# Nanobody variants against a Clr5 domain-containing protein

The target was a Clr5 domain-containing protein from Sclerotiniaceae, possibly a single domain of it: METQTIEFTVEQLLDLHRYWITELFIMDKKSEEEIVNLLHHHKIDVTPSTLHSYLSNWNLLTPRSYMPEYADHRSQC

The starting binder was a 125-residue nanobody: QVQLQESGGGLVQAGGSLRLSCTTSGFTFPPLLMSWFRQAPGEEREFVGAINLIAGRTTYADSVKGRFTISRDNAKNTFYLQMNSLKTEDTAVYYCAASRYVPGRGSTVILQTYWGQGTQVTVSS

Predicted starting complex, target first:
Amino acid sequence: METQTIEFTVEQLLDLHRYWITELFIMDKKSEEEIVNLLHHHKIDVTPSTLHSYLSNWNLLTPRSYMPEYADHRSQC
Amino acid sequence: QVQLQESGGGLVQAGGSLRLSCTTSGFTFPPLLMSWFRQAPGEEREFVGAINLIAGRTTYADSVKGRFTISRDNAKNTFYLQMNSLKTEDTAVYYCAASRYVPGRGSTVILQTYWGQGTQVTVSS
């Protein structure tokens, strides 16, 4: 069996999976703690403070009316 | 130990259909992503499509959109590639791949991708 590996920082993985994390937080209404635990299950060893910073940088800690383009996209779920 | 086994390849006439299967075993925790790639003689492996196993979302290469569909059987650890409206250009060895994260050195994370042995698909005119 053939195996390939690619190495990432946790920060690179958060950026890579921004859409997935946004779905968990906005659509599935998962708490930050729940998201940290899910990422840890997939071996992405993020700290709670780091996740919080990324959610803030992505403007996900503001009301939905602040980001209407994203909210319209998610309403189709 | 992780194993992926493709099956369902063969010879088919252009315009025909074929369904490939990929059976997985040996994962101690589920992979994040299951993918299909293909490789024609003398060419690099080409992405065909993938499914994110947590979100269930699929993506496809432009060359196969509307003709190929990835699906999974939740009970069987099996992933499928349904190939319709086959063209001679689709002739290739098709590979199933599974990707998961494992801890790397220090604070890094390693994406491991496991490959099957491949199954030959030949589309005749």

The site combined the target's N-terminal strand (T3 to F8), a helical surface including L13, H17, W20, E23 and H42, and the loop residues K43 and I44. Numbering runs sequentially along each chain and follows no antibody scheme. All structures and binding changes here were predicted by a computational model, and none was observed experimentally. Each mutant was made from the current lead, the best design so far, and compared with it.

## The CDR3 loop

The model could not place the starting nanobody reliably, so its residues had no assignable contacts. T108Y exchanged a small polar CDR3 residue for a large aromatic one. The mutant ranked lower. Its placement was also uncertain, leaving no structural explanation.

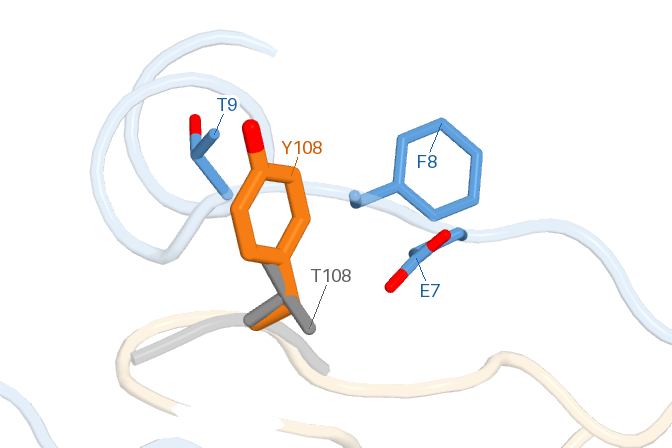
Binder mutation T108Y is shown with the old side chain in gray, the new one in orange, and target E7, F8 and T9 in blue. The close-ups each come from a single predicted structure, whose polar contacts are dashed; the description keeps to bonds found in a majority of the models.

Y101Q replaced an aromatic ring earlier in CDR3 with a flexible amide. It was predicted to be damaging. The ring may have been useful, but there were no dependable contacts to show how.

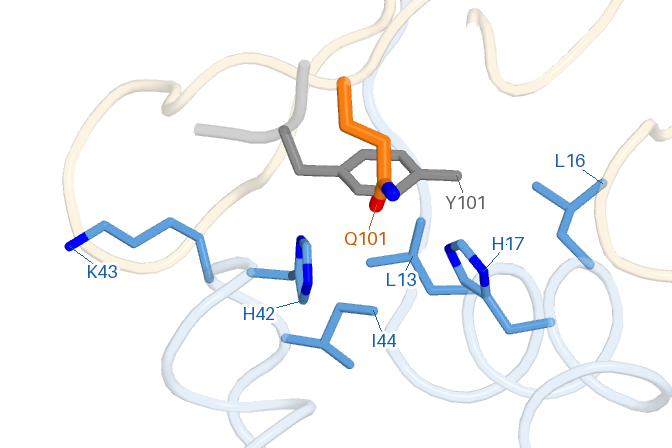
Y101Q is shown with target residues including L13, H17 and I44.

Y101Q+L111D+Q112Y combined that mutation with an acid at 111 and an aromatic residue at 112. The set was predicted to be tolerated, ranking about level with the start, and the binding geometry remained unresolved. The added mutations may have offset Y101Q, but none was kept.

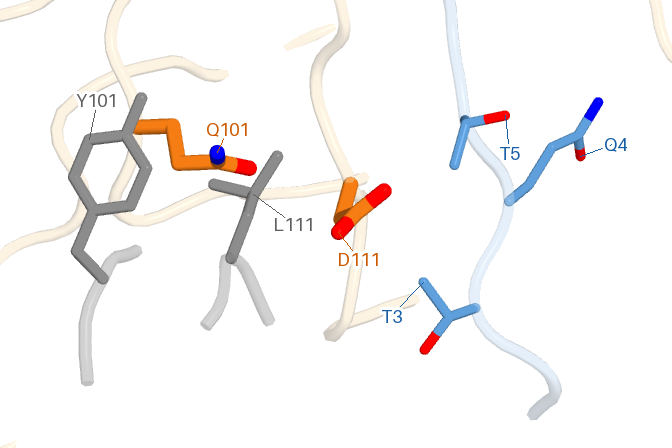
Y101Q and L111D appear with target T3, Q4 and T5, the old binder overlaid on the new pose.

L111V shortened a hydrophobic side chain. Computed binding went down, again without a reliable structure to explain why, and the starting design remained the current lead.

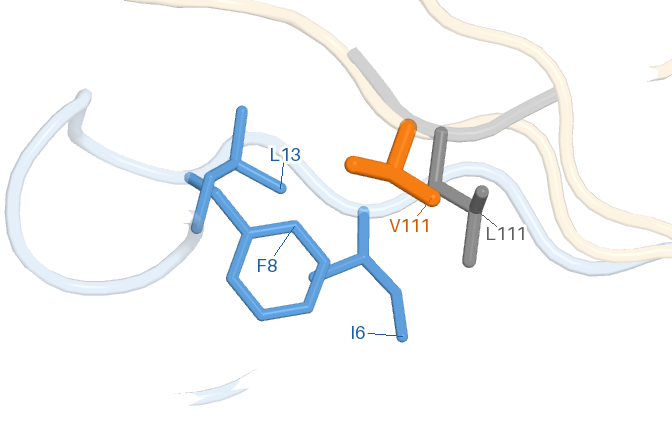
L111V is shown with target I6, F8 and L13.

Q112I replaced the neighboring polar residue with a branched hydrophobic one. This was a predicted gain, and the mutant became the current lead. The model now placed the nanobody with confidence, with I112 resting against target T5. Threonine offers a methyl group for packing, and isoleucine favors an extended backbone, so the mutation plausibly helped CDR3 lie along the target strand.

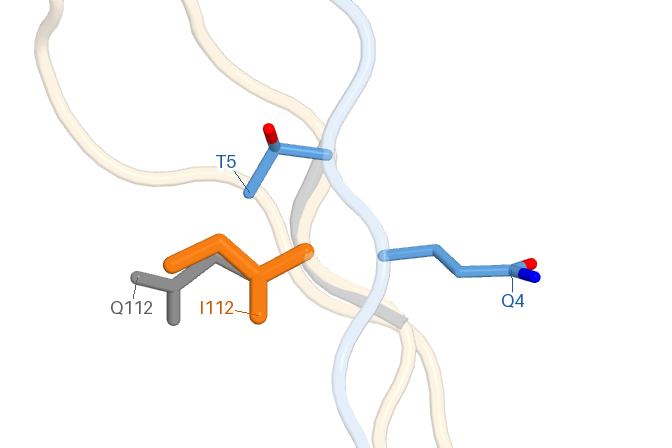
Q112I is shown with target Q4 and T5.

## Along the target's N-terminal strand

Y114E put an acid in place of a CDR3 tyrosine that lay against target M1 and T3. The predicted loss was large. The model could no longer settle on an arrangement, suggesting that the ring helped secure the target's N-terminus, where a carboxylate would be a poor partner for methionine.

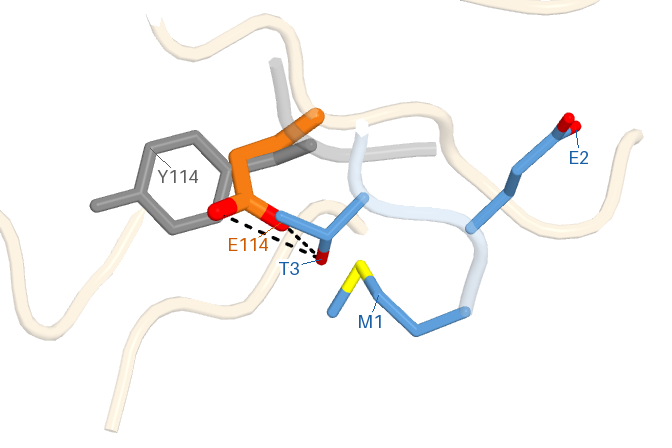
Y114E is shown with target M1, E2 and T3.

L111V was then tried in the I112 background. Here binder L111 formed a backbone hydrogen bond with target I6 and packed against target F8. Computed binding went down sharply, and the placement became uncertain. Valine has the same backbone groups, so the likelier cause was its side chain, perhaps too short to fit against F8.

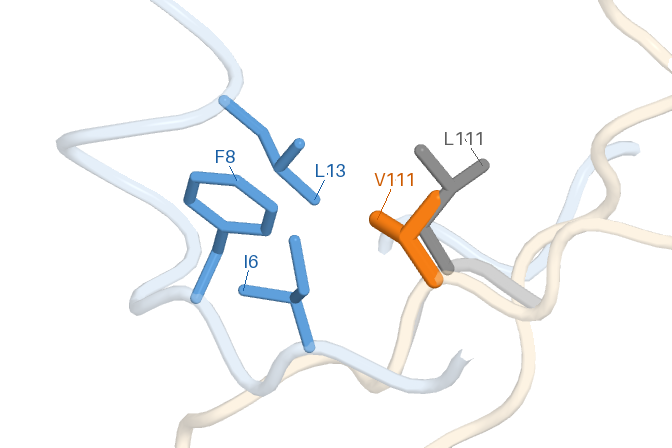
L111V is drawn beside target I6, F8 and L13.

## CDR1, CDR2 and the helical surface

F29Y added a hydroxyl to a CDR1 ring that touched target K43. It was predicted to be advantageous and was carried forward. Y29 still lay against K43, while binder R57 gained contact with target Y19. A more polar ring may suit the surroundings of a lysine, although the local contacts did not explain the gain.

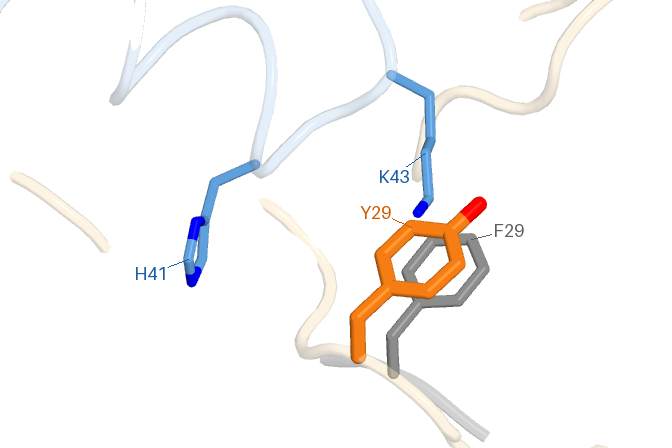
F29Y is shown with target H41 and K43.

L32Y+R57K+S107G altered all three CDRs. Binder L32 only grazed target H17 and H42, as S107 did target V10. Binder R57 packed against and hydrogen-bonded to target Y19, and formed a salt bridge with target E23. The mutant ranked higher and became the current lead.

Y32 now packed against both histidines, and G107 remained in marginal contact with V10. K57 touched E23 but lacked the salt bridge and the Y19 contacts. Fuller packing by the tyrosine was a plausible source of the gain, though no mutation was tested alone.

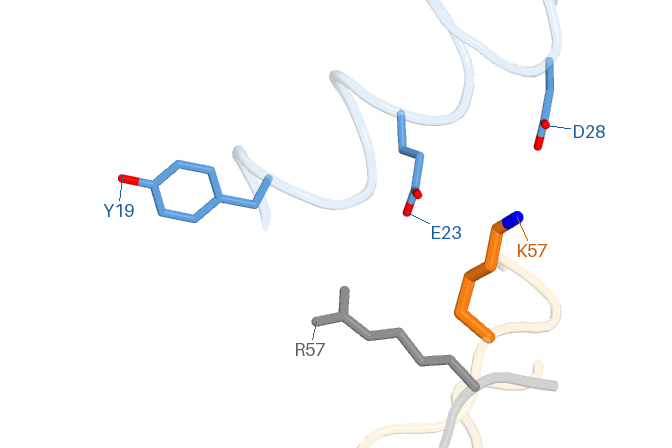
R57K is shown with target Y19, E23 and D28.

## Across the helices and the strand

Y32S+V109L+T113L removed the ring lying against target H17 and H42 and changed two CDR3 residues. Binder V109 and T113 made backbone hydrogen bonds with target F8 and Q4, respectively, and V109 also touched target L13. By the model, this mutant was much less likely to bind.

The backbone bonds survived, and L109 reached target I44 as well as L13. S32 touched and hydrogen-bonded to H42 but missed H17. Elsewhere, binder K57 gained a salt bridge with target D28 and binder T108 met F8, while binder I112 left target T5. Lost packing may have outweighed the new contacts, but the blame could not be assigned to one mutation.

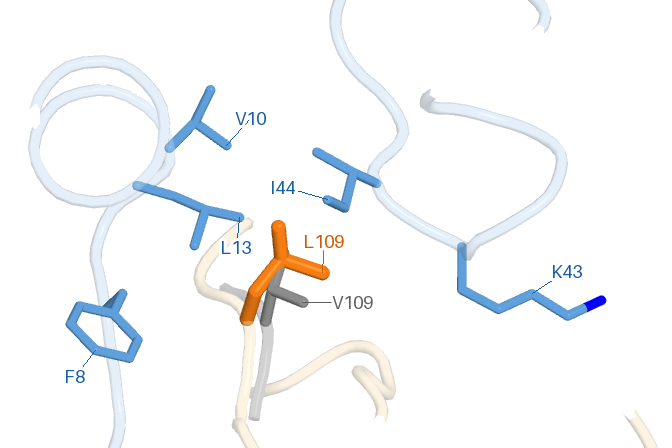
V109L is shown with target residues including F8, L13 and I44.

N52I placed a hydrophobic residue in CDR2, where asparagine lay against target W20. The mutant ranked far lower. I52 still touched W20, binder Y32 gained a hydrogen bond to target H17, and binder T108 met target F8, so the contacts did not explain the loss. Asparagine's compact polar side chain may have supported the shape of CDR2.

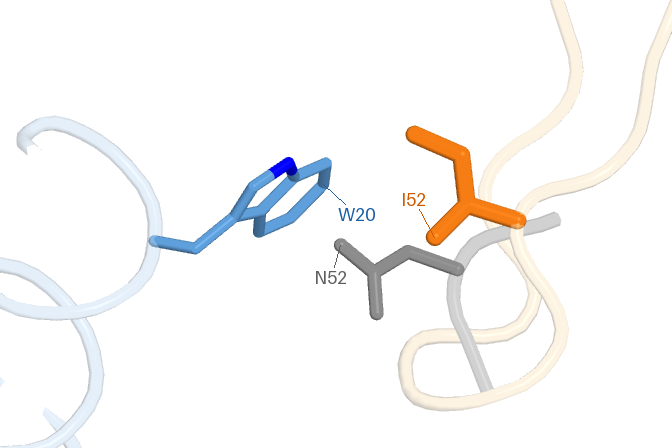
N52I is shown with target W20.

Y29F+T108I+V109T removed the hydroxyl from the ring beside target K43, replaced a threonine that touched and hydrogen-bonded to target E7, and made the residue against target L13 more polar. The result was a predicted loss.

F29 and T109 kept their partners, while I108 touched E7 without the hydrogen bond. Binder P30, K57 and Y101 gained contacts with target H41, W20 and F8, respectively, whereas binder I54 left W20 and I110 left E7. Any of the mutations could have contributed, including the reversal of the earlier F29Y.

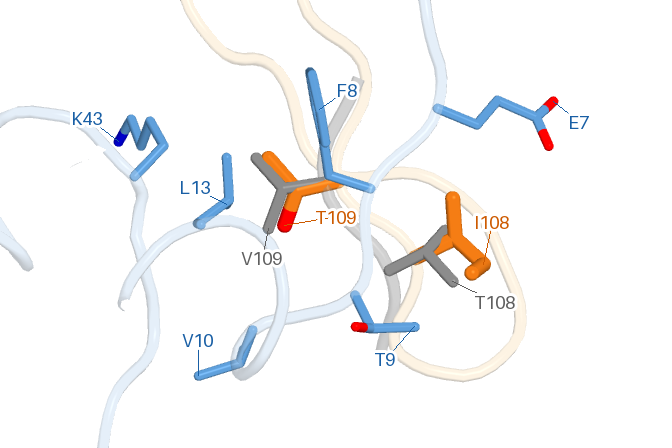
V109T and T108I appear with target residues including E7, F8 and L13.

N52M gave the position facing target W20 a long, flexible side chain. It was predicted to be severely damaging, although contact with W20 persisted. Since branched and unbranched hydrophobic residues both fared badly, small size or polarity probably mattered here. A neighboring tryptophan does not always call for a hydrophobic partner.

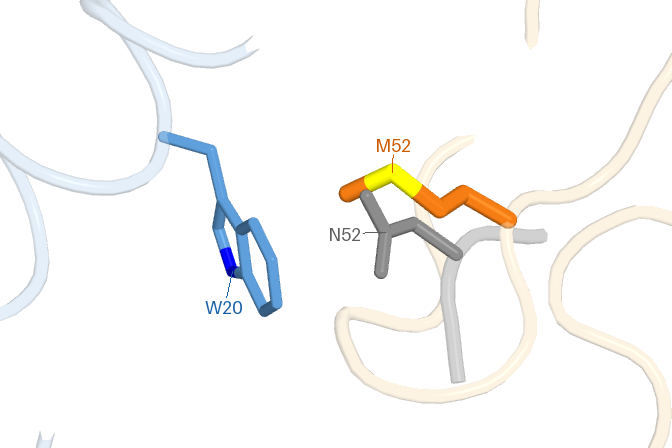
N52M is shown with target W20.

T113Q lengthened the CDR3 residue whose backbone paired with target Q4. Computed binding went down. The pairing remained, but binder W115 lost its hydrogen bond to Q4 and binder I54 lost contact with target W20. Threonine's preference for strands may have helped align the surrounding residues.

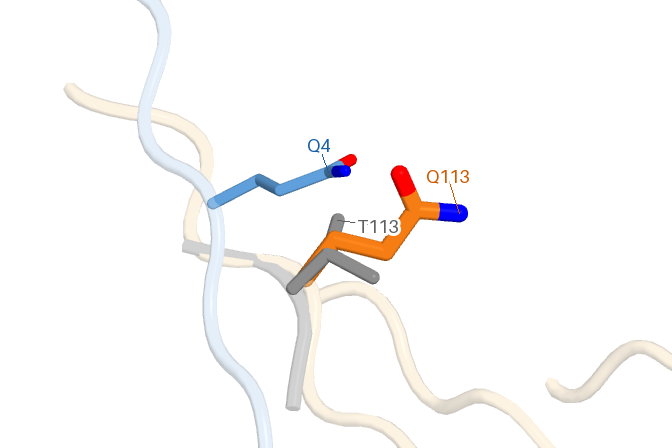
T113Q is shown with target Q4.

V109T, now alone, swapped a methyl for a hydroxyl on the residue that paired with target F8 and touched target L13. The mutant was less likely to bind, by the model. Both contacts remained, and the two side chains have similar shapes, so the likely cost was a polar group pressed against leucine.

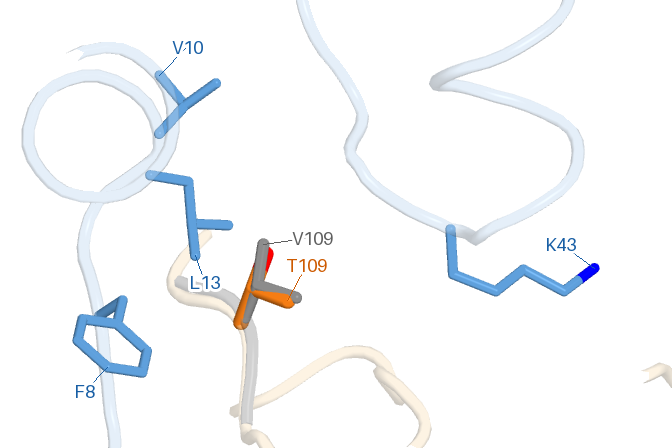
V109T is shown with target F8, V10, L13 and K43.

## CDR1 beside the target's histidines

P31D replaced a CDR1 proline that only brushed target H42. It brought a large predicted loss. D31 made slight contact with target H41, while binder Y29, Y32 and I112 lost their packing against target K43, H17 and T5, respectively. Proline restricts the backbone and may have held the neighboring rings in position, although the new charge could also have disturbed them.

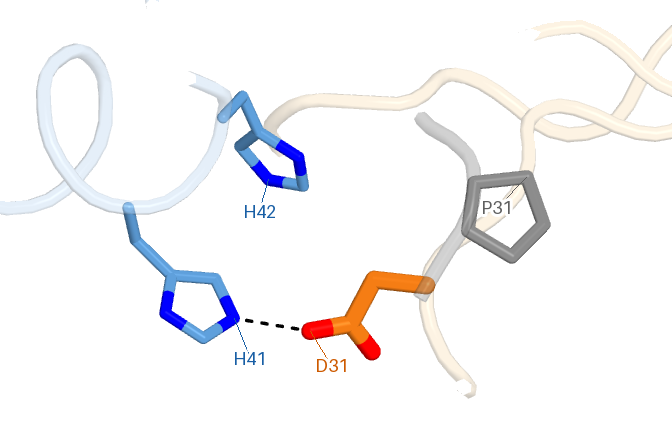
P31D is shown with target H41 and H42.

## The whole interface

The best design carried F29Y+L32Y+R57K+S107G+Q112I. It ranked far higher than the start, and its predicted interface was moderately confident.

Its sequence was: QVQLQESGGGLVQAGGSLRLSCTTSGFTYPPYLMSWFRQAPGEEREFVGAINLIAGKTTYADSVKGRFTISRDNAKNTFYLQMNSLKTEDTAVYYCAASRYVPGRGGTVILITYWGQGTQVTVSS

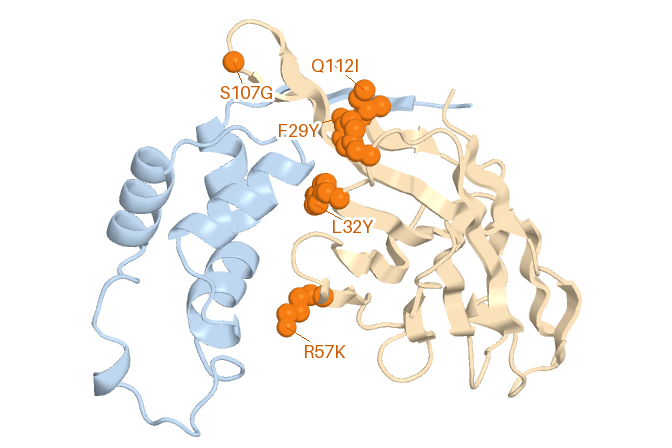
The final complex shows the target in pale blue, the binder in pale orange, and side chains that differ from the start as orange spheres.

The predictions favored a CDR3 running along the target strand, with the backbones of binder V109, L111, T113 and framework W115 paired to target F8, I6, Q4 and E2. The preferred side chains were nonpolar valine at 109 against target L13, leucine at 111 against F8, isoleucine at 112 against T5, threonine at 113, and tyrosine at 114 against M1 and T3. Binder T108 added a hydrogen bond to target E7.

On the helices and adjoining loop, the model favored binder tyrosines: Y29 against target K43, Y101 against L13, H17 and I44, and Y32, tested only in combinations, against H17 and H42. Binder N52, I54 and A55 covered target W20. The predictions argued against hydrophobic replacements at binder position 52, acids at 31 or 114, a polar residue at 109 and shortening 111 to valine. They also favored keeping P31, despite how little of the target it touched.